# Tuning a minibinder against ribosomal protein uL11B

The target was uL11B, a protein of the large ribosomal subunit of Halalkalibacterium halodurans. The site combined helices bearing both charged and hydrophobic side chains with a neighboring strand and loops.

Target sequence: MEKVIKQIVTINLEAGKANPAKVGKDLAPTGINLLGFCNQYNEMTKLQLGLVVPAKITIYEDRSFNVKLKTPPAAFLLKKYAGVEKGAAQPGKEVVGSITTQQLRTIAEIKLPDLNTTSIDRAMKIIAGTARNMGINIEDD

Starting minibinder, 64 residues: NRYLRRLQRRFRENQRQLRRAQRRLAAAGGKSARLKRKIKLLKFSLQLVRMVMRMEMADMAENQ

Predicted starting complex, target first:
């Protein structure tokens, strides 16, 4: 007999750095074991320090949970490759950084399973749109 | 798995580019900020591709 899903929560966390204080606001109302989640997440992400690795948490009515990791957010990846801390305050009027087409393709390939497409070309267009909204240009290699 | 093969190809390509950039930096006597940044970003790309390959292999094992 399958367990009954109570709710699904996705949270952005830094790999290896989950603790009950950081997740309590989002997860304490769910009734799950916060320390148990944090320990599992940190073990699952111990090789990805320095990344933001979202956790999709499926919570069942018996307060058990399943954790599935998602790919880093596109904004995080774009800022990292462009070498910027923040996106543009006025996208379209200011450029805060740039990435190459090769880096765009890499990001698109990384994000592909979390995007609503199987086409790398379409994925690249999606990521390019996000870059434009952040003031990050795409330049030829 | 087609996606996994794409990631493996990307990983190999990034490794080749990293080795080339490291050789060029050594030939420049370690004095190229541009090459140092390129190497840093290639290492970051390898970390990302490795992570996603692990995630994909885990998803395949769970769904079997």
């Amino acid at each position: 007999m399958e367990k009954v899903i109570k709710q699904i929560v996705t949270i952005n966390l830094e790999a290896g750095k989950a603790n009950p204080a950081k997740v309590g606001k989002d997860l304490a109302p769910t009734g799950i074991n916060l320390l148990g989640f944090c320990n599992q997440y940190n073990e699952m992400t111990k090789l990805q320090l320095g990344l933001v690795v979202p956790a999709k948490i499926t919570i069942y009515e018996d307060r058990s949970f399943n954790v599935k990791l998602k790919t880093p957010p596109a904004a995080f990846l774009l800022k990292k490759y462009a070498g910027v801390e923040k996106g543009a305050a006025q996208p379209g009027k200011e450029v805060v950084g740039s990435i190459t087409t090769q880096q765009l393709r890499t990001i698109a390939e990384i994000k592909l399973p979390d995007l609503n497409t199987t086409s790398i070309d379409r994925a690249m267009k999606i990521i390019a749109g996000t870059a434009r909204n952040m003031g990050i240009n795409i330049e030829d290699d | 798995n087609r996606y996994l093969r794409r990631l493996q190809r990307r990983f190999r390509e990034n490794q080749r580019q990293l080795r080339r950039a490291q050789r060029r930096l050594a030939a420049a006597g370690g004095k190229s900020a541009r090459l140092k940044r390129k190497i840093k970003l290639l290492k970051f790309s390898l970390q990302l591709v490795r992570m996603v390959m692990r995630m994909e292999m885990a998803d395949m094992a769970e769904n079997q």

All structures and binding effects described here were computed, not measured in a laboratory. Each variant was made from the working design, the best found up to that point. Residues belong to the binder unless marked as the target's.

## The two binder helices

Given Y3E, Q47A and E62S, the first variant was expected to fall short of the starting design in binding. Tyr3, on helix 1, had lain against target Leu112 and Pro113 and hydrogen-bonded to the backbone of target Glu109, whereas Glu3 only grazed that leucine. On helix 2, Ala47 lost the glutamine's backbone hydrogen bond to target Leu49 and its contact with target Leu51. Either loss could have mattered, while position 62 made no lasting contact in either form.

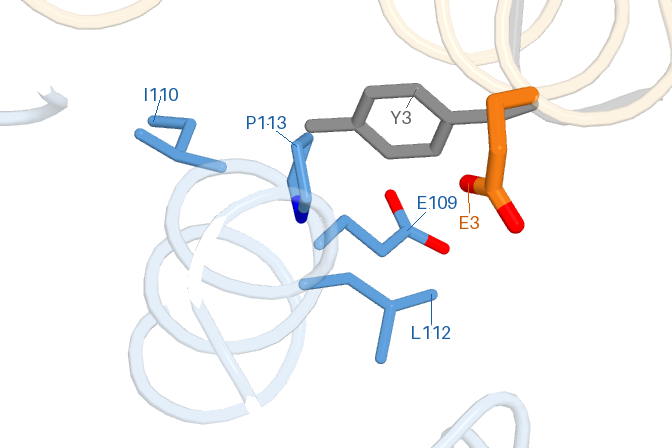
Y3E beside target Glu109, Leu112 and Pro113, with the old side chain gray, the new one orange and target residues blue. Here and below, any dashes link polar atoms that lie close in one sampled model; the text counts only contacts that most of the models share.

Against the starting design, the R10H, Q47I and L48V variant lost on predicted affinity. His10 exchanged a salt bridge with target Glu109 for a hydrogen bond to target Thr106, and Ile47 could not supply the glutamine's hydrogen bond. The shorter Val48 no longer reached target Leu77 or Tyr81, so both polar and hydrophobic losses may have contributed.

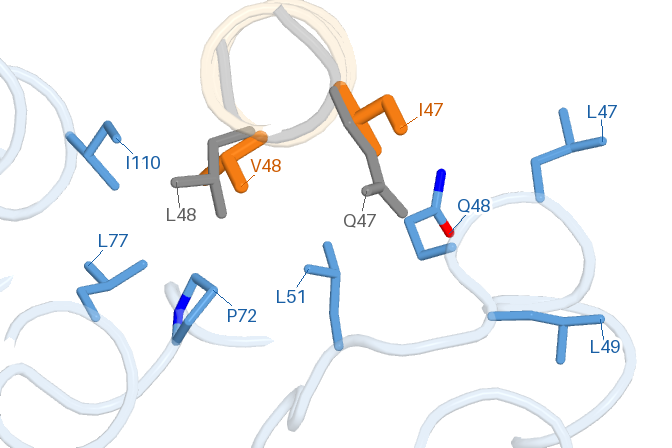
L48V and Q47I near target Leu49, Leu51, Pro72, Leu77 and Ile110.

Together, L7Y, V49Q and E62H were predicted to leave the design a poorer binder. Tyr7 gained a hydrogen bond to the backbone of target Glu109, but Tyr3 lost its own. Polar Gln49 scarcely met target Ile110, where valine had made a hydrophobic contact, which plausibly cost binding. His62 formed no stable contact.

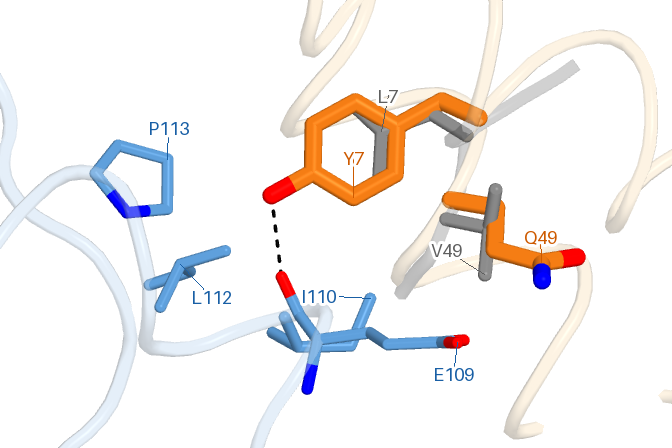
L7Y and V49Q with target Glu109, Ile110, Leu112 and Pro113.

Owing to L48W alone, the modelled complex weakened. Leu48 had nestled among target Leu51, Leu77, Tyr81 and Ile110. Tryptophan left target Leu77 and Tyr81 for target Val53, Thr71 and Pro72, while neighboring Met51 lost its hold on target Leu51 and Pro72. The large ring probably fitted this hydrophobic patch poorly and displaced its neighbor.

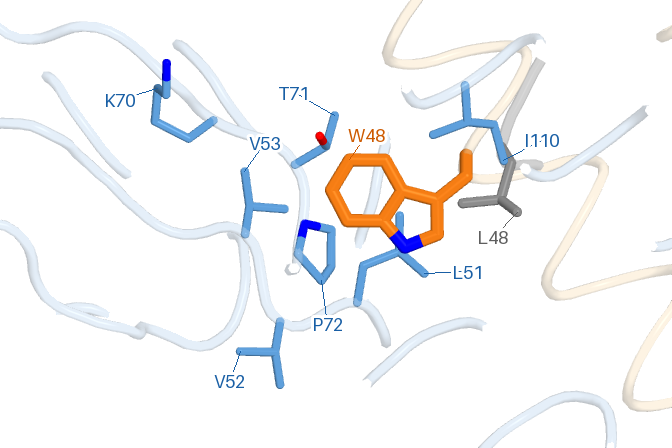
L48W among target Leu51, Val53, Thr71, Pro72 and Ile110.

The E13R, F44L and V52A substitutions enhanced predicted affinity, and this variant became the working design. Arg13 brushed target Gln102, where glutamate had made no stable contact. Leu44 kept the phenylalanine's contacts with target Lys80 and Tyr81 but not target Leu51 and Leu77, and Ala52 largely withdrew from target Ile110. Smaller side chains may have let the helix settle more comfortably, but the contacts did not explain the gain or single out a mutation.

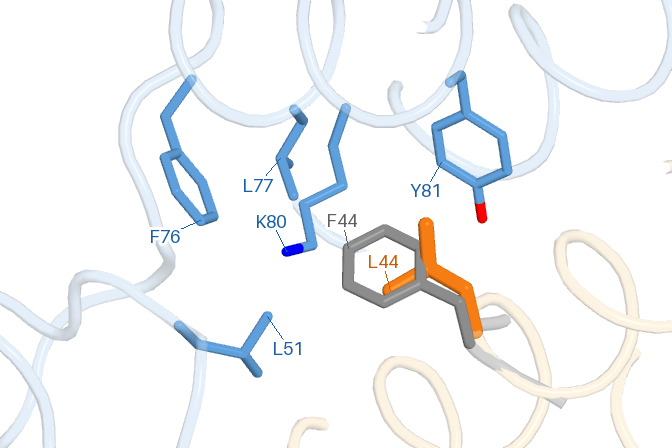
F44L beside target Leu51, Leu77, Lys80 and Tyr81.

## The rim and the target's loops

The variant with R13Q, Q17H and R54L was classed by prediction as roughly affinity-preserving, and the working design stayed. Gln13 skimmed target Gln102 as arginine had, His17 dropped a hydrogen bond to it, and Leu54 lost faint contacts with target Leu47 and Gln48. These rim interactions seemed dispensable, although new contacts from Gln47 to the same loop may have compensated.

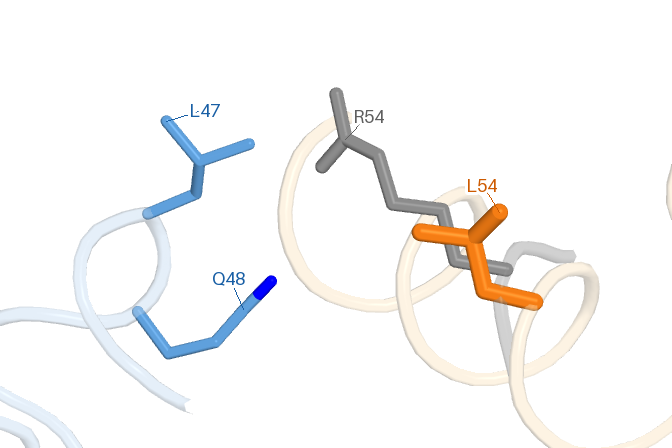
R54L near target Leu47 and Gln48.

Given Q47F, L48W and M51Y, the next variant was expected to bind less well than the working design. The binder adopted a different pose, with all three aromatic rings against target Leu69 and none retaining the earlier contacts with target Leu51, Leu77 or Tyr81. The added bulk apparently could not be accommodated in the original arrangement.

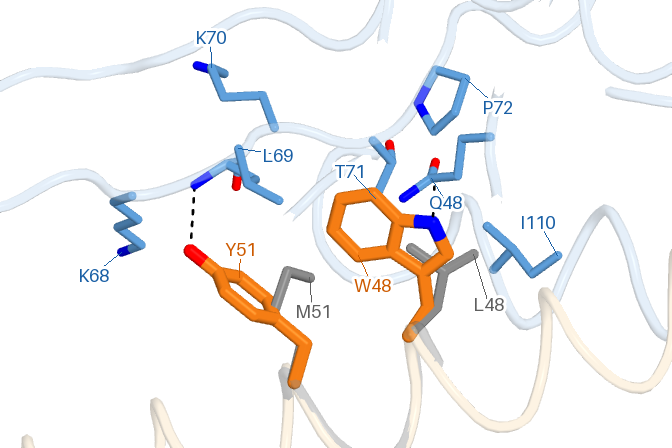
L48W and M51Y near target Gln48, Lys68, Leu69 and Pro72, with the old binder overlaid on the new pose.

Against the working design, the R37V, Q47T and M51T variant lost on computed affinity. Valine could not replace the hydrogen bonds from Arg37 to the backbone of target Tyr81 and Ala82. Thr47 lost touch with target Leu51, and Thr51 kept target Gln48 but not target Pro72. These short, branched side chains probably lacked the necessary reach.

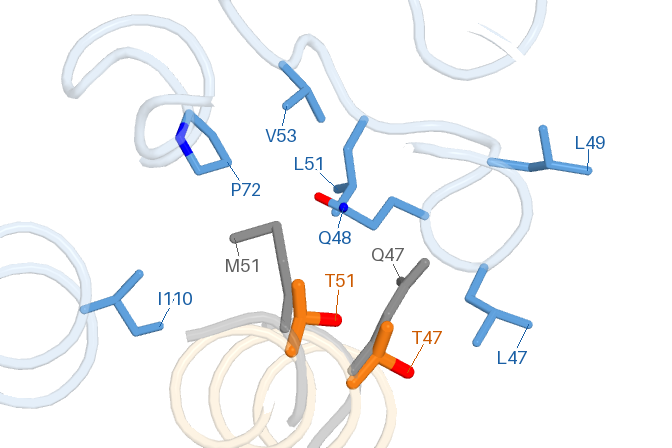
M51T and Q47T facing target Gln48, Leu51 and Pro72.

## Around target Tyr81 and the strand

L41Y was predicted to make the design a slightly better binder, and it was carried forward. Tyrosine rested on target Tyr81 just as leucine had, perhaps offering a broader surface. Elsewhere, Leu7 gained contact with target Ile110 and Met51 with target Leu51, while Tyr3 and Arg37 lost backbone hydrogen bonds, leaving the source of the small gain unclear.

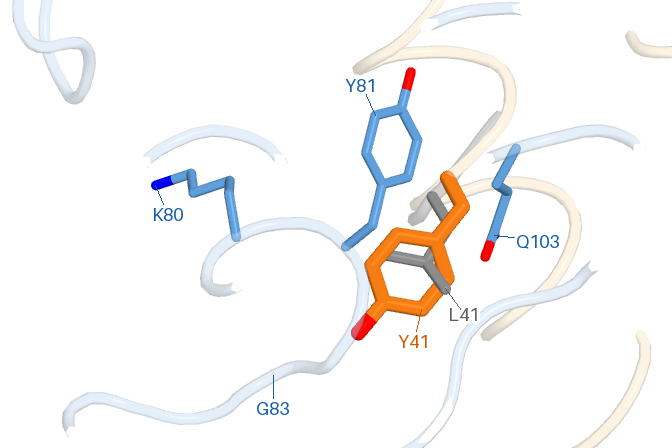
L41Y beside target Lys80 and Tyr81.

With N14S, Y41L and M55I, the modelled complex strengthened slightly, giving a new working design with leucine restored at position 41, still against target Tyr81. Neither residue at position 14 engaged the target. Ile55 met target Leu69, Lys70 and Thr71, as methionine had. A less flexible hydrophobic side chain may have helped there, but the unchanged contacts offered no explanation.

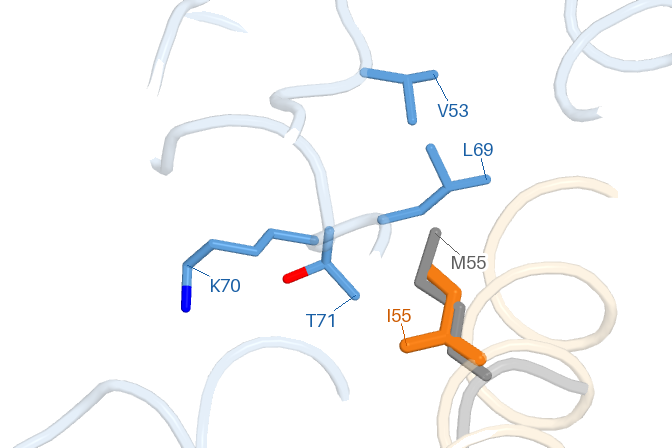
M55I against target Leu69, Lys70 and Thr71.

## The middle of helix 2 and its flanks

The L44V, L48G and D59Q substitutions greatly reduced predicted affinity, and the binder could no longer be placed reliably. Leu44 and Leu48 had together covered target Leu51, Leu77, Lys80 and Tyr81, whereas Asp59 had only grazed target Lys68. Glycine removes the side chain and tends to destabilize helices, making L48G a likely but unproven cause.

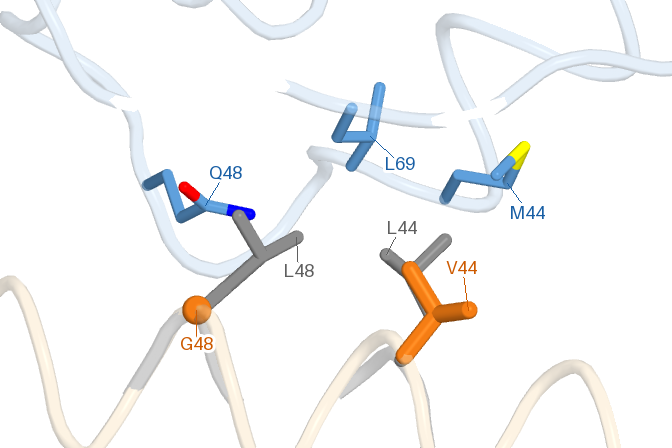
L48G and L44V with target Met44, Gln48 and Leu69, the old binder overlaid on the new pose.

The variant with R10Y, S45F and I55D was predicted to be strongly affinity-lowering. Tyr10 replaced the salt bridge to target Glu109 with a hydrogen bond. Phe45 lost the serine's hydrogen bond to target Tyr81 and lay against target Thr106 and Ile110 instead. Asp55 gave up nearly all the isoleucine's packing, perhaps because a carboxylate is costly to bury beside target Leu69.

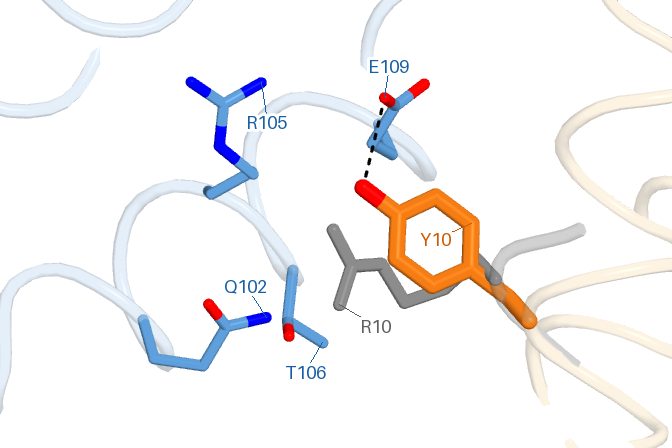
R10Y near target Arg105, Thr106 and Glu109.

Given R37A, S45I and A52T, the variant was expected to fall far short of the working design, and no dependable binding arrangement emerged. Arg37 and Ala52 had been making only light contacts, whereas Ser45 had hydrogen-bonded to target Tyr81. Both variants with a bulky, nonpolar residue at position 45 thus fared very poorly, suggesting a need for something small and polar, though neither isolated that mutation.

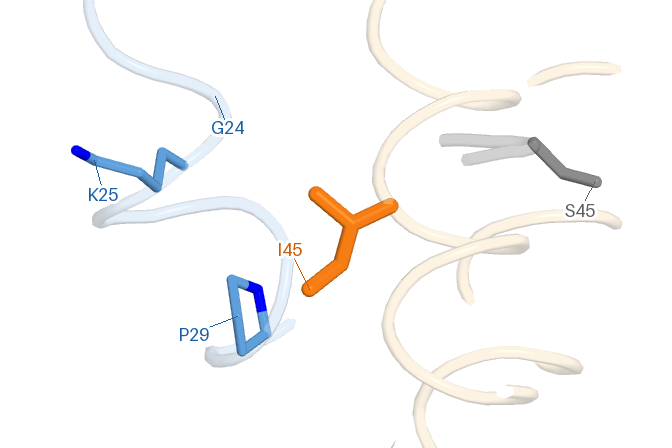
S45I with target Gly24, Lys25 and Pro29, the old binder overlaid on the new pose.

Against the working design, the L44F variant roughly tied on predicted affinity and was not kept. Phenylalanine regained target Leu51 and Leu77, while Gln47 lost contact with target Leu51. Wider contact brought no evident benefit, which also cautioned against crediting F44L alone for the earlier improvement.

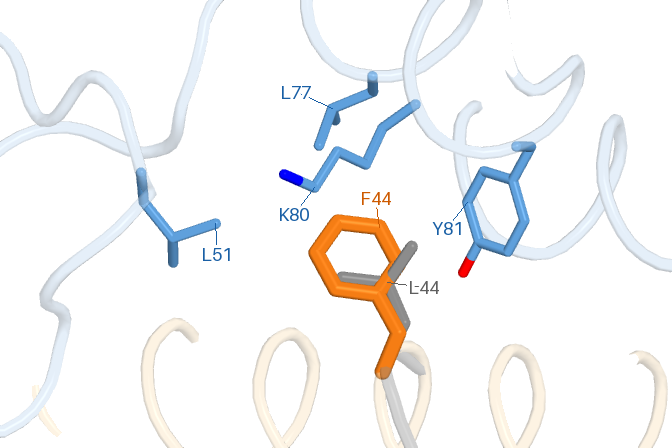
L44F among target Leu51, Leu77, Lys80 and Tyr81.

## The whole interface

The best design was the one produced by N14S, Y41L and M55I. It differed from the start by E13R, N14S, F44L, V52A and M55I, and was predicted to bind far better, with a confidently modelled interface.

Final sequence: NRYLRRLQRRFRRSQRQLRRAQRRLAAAGGKSARLKRKIKLLKLSLQLVRMAMRIEMADMAENQ

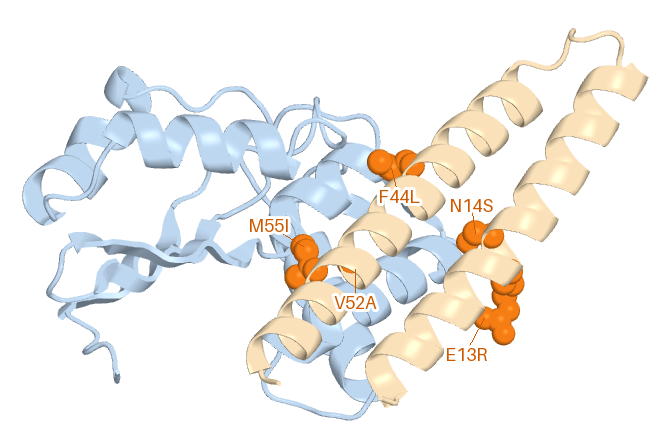
The final complex, with the target pale blue, the binder pale orange and side chains that differ from the start as orange spheres.

The predictions favored a helix 2 face of moderately sized hydrophobic side chains: Leu48 against target Leu51, Leu77 and Tyr81, Val49 against target Ile110, and Met51 and Ile55 along the target's loops and strand. Small residues at 45 and 52 accompanied them, with Ser45 hydrogen-bonding to target Tyr81. Position 41 accepted leucine or tyrosine, and position 44 leucine or phenylalanine. On helix 1, the favored design retained aromatic Tyr3 against target Leu112 and Pro113, with Arg6 and Arg10 pairing with target Glu109.

The clearest mutation to avoid was L48W. On the less direct evidence of combined mutations, the predictions also disfavored shrinking Leu48, enlarging Ser45, replacing Gln47 or Arg10, and putting charged or strongly polar side chains at positions 3, 49 and 55.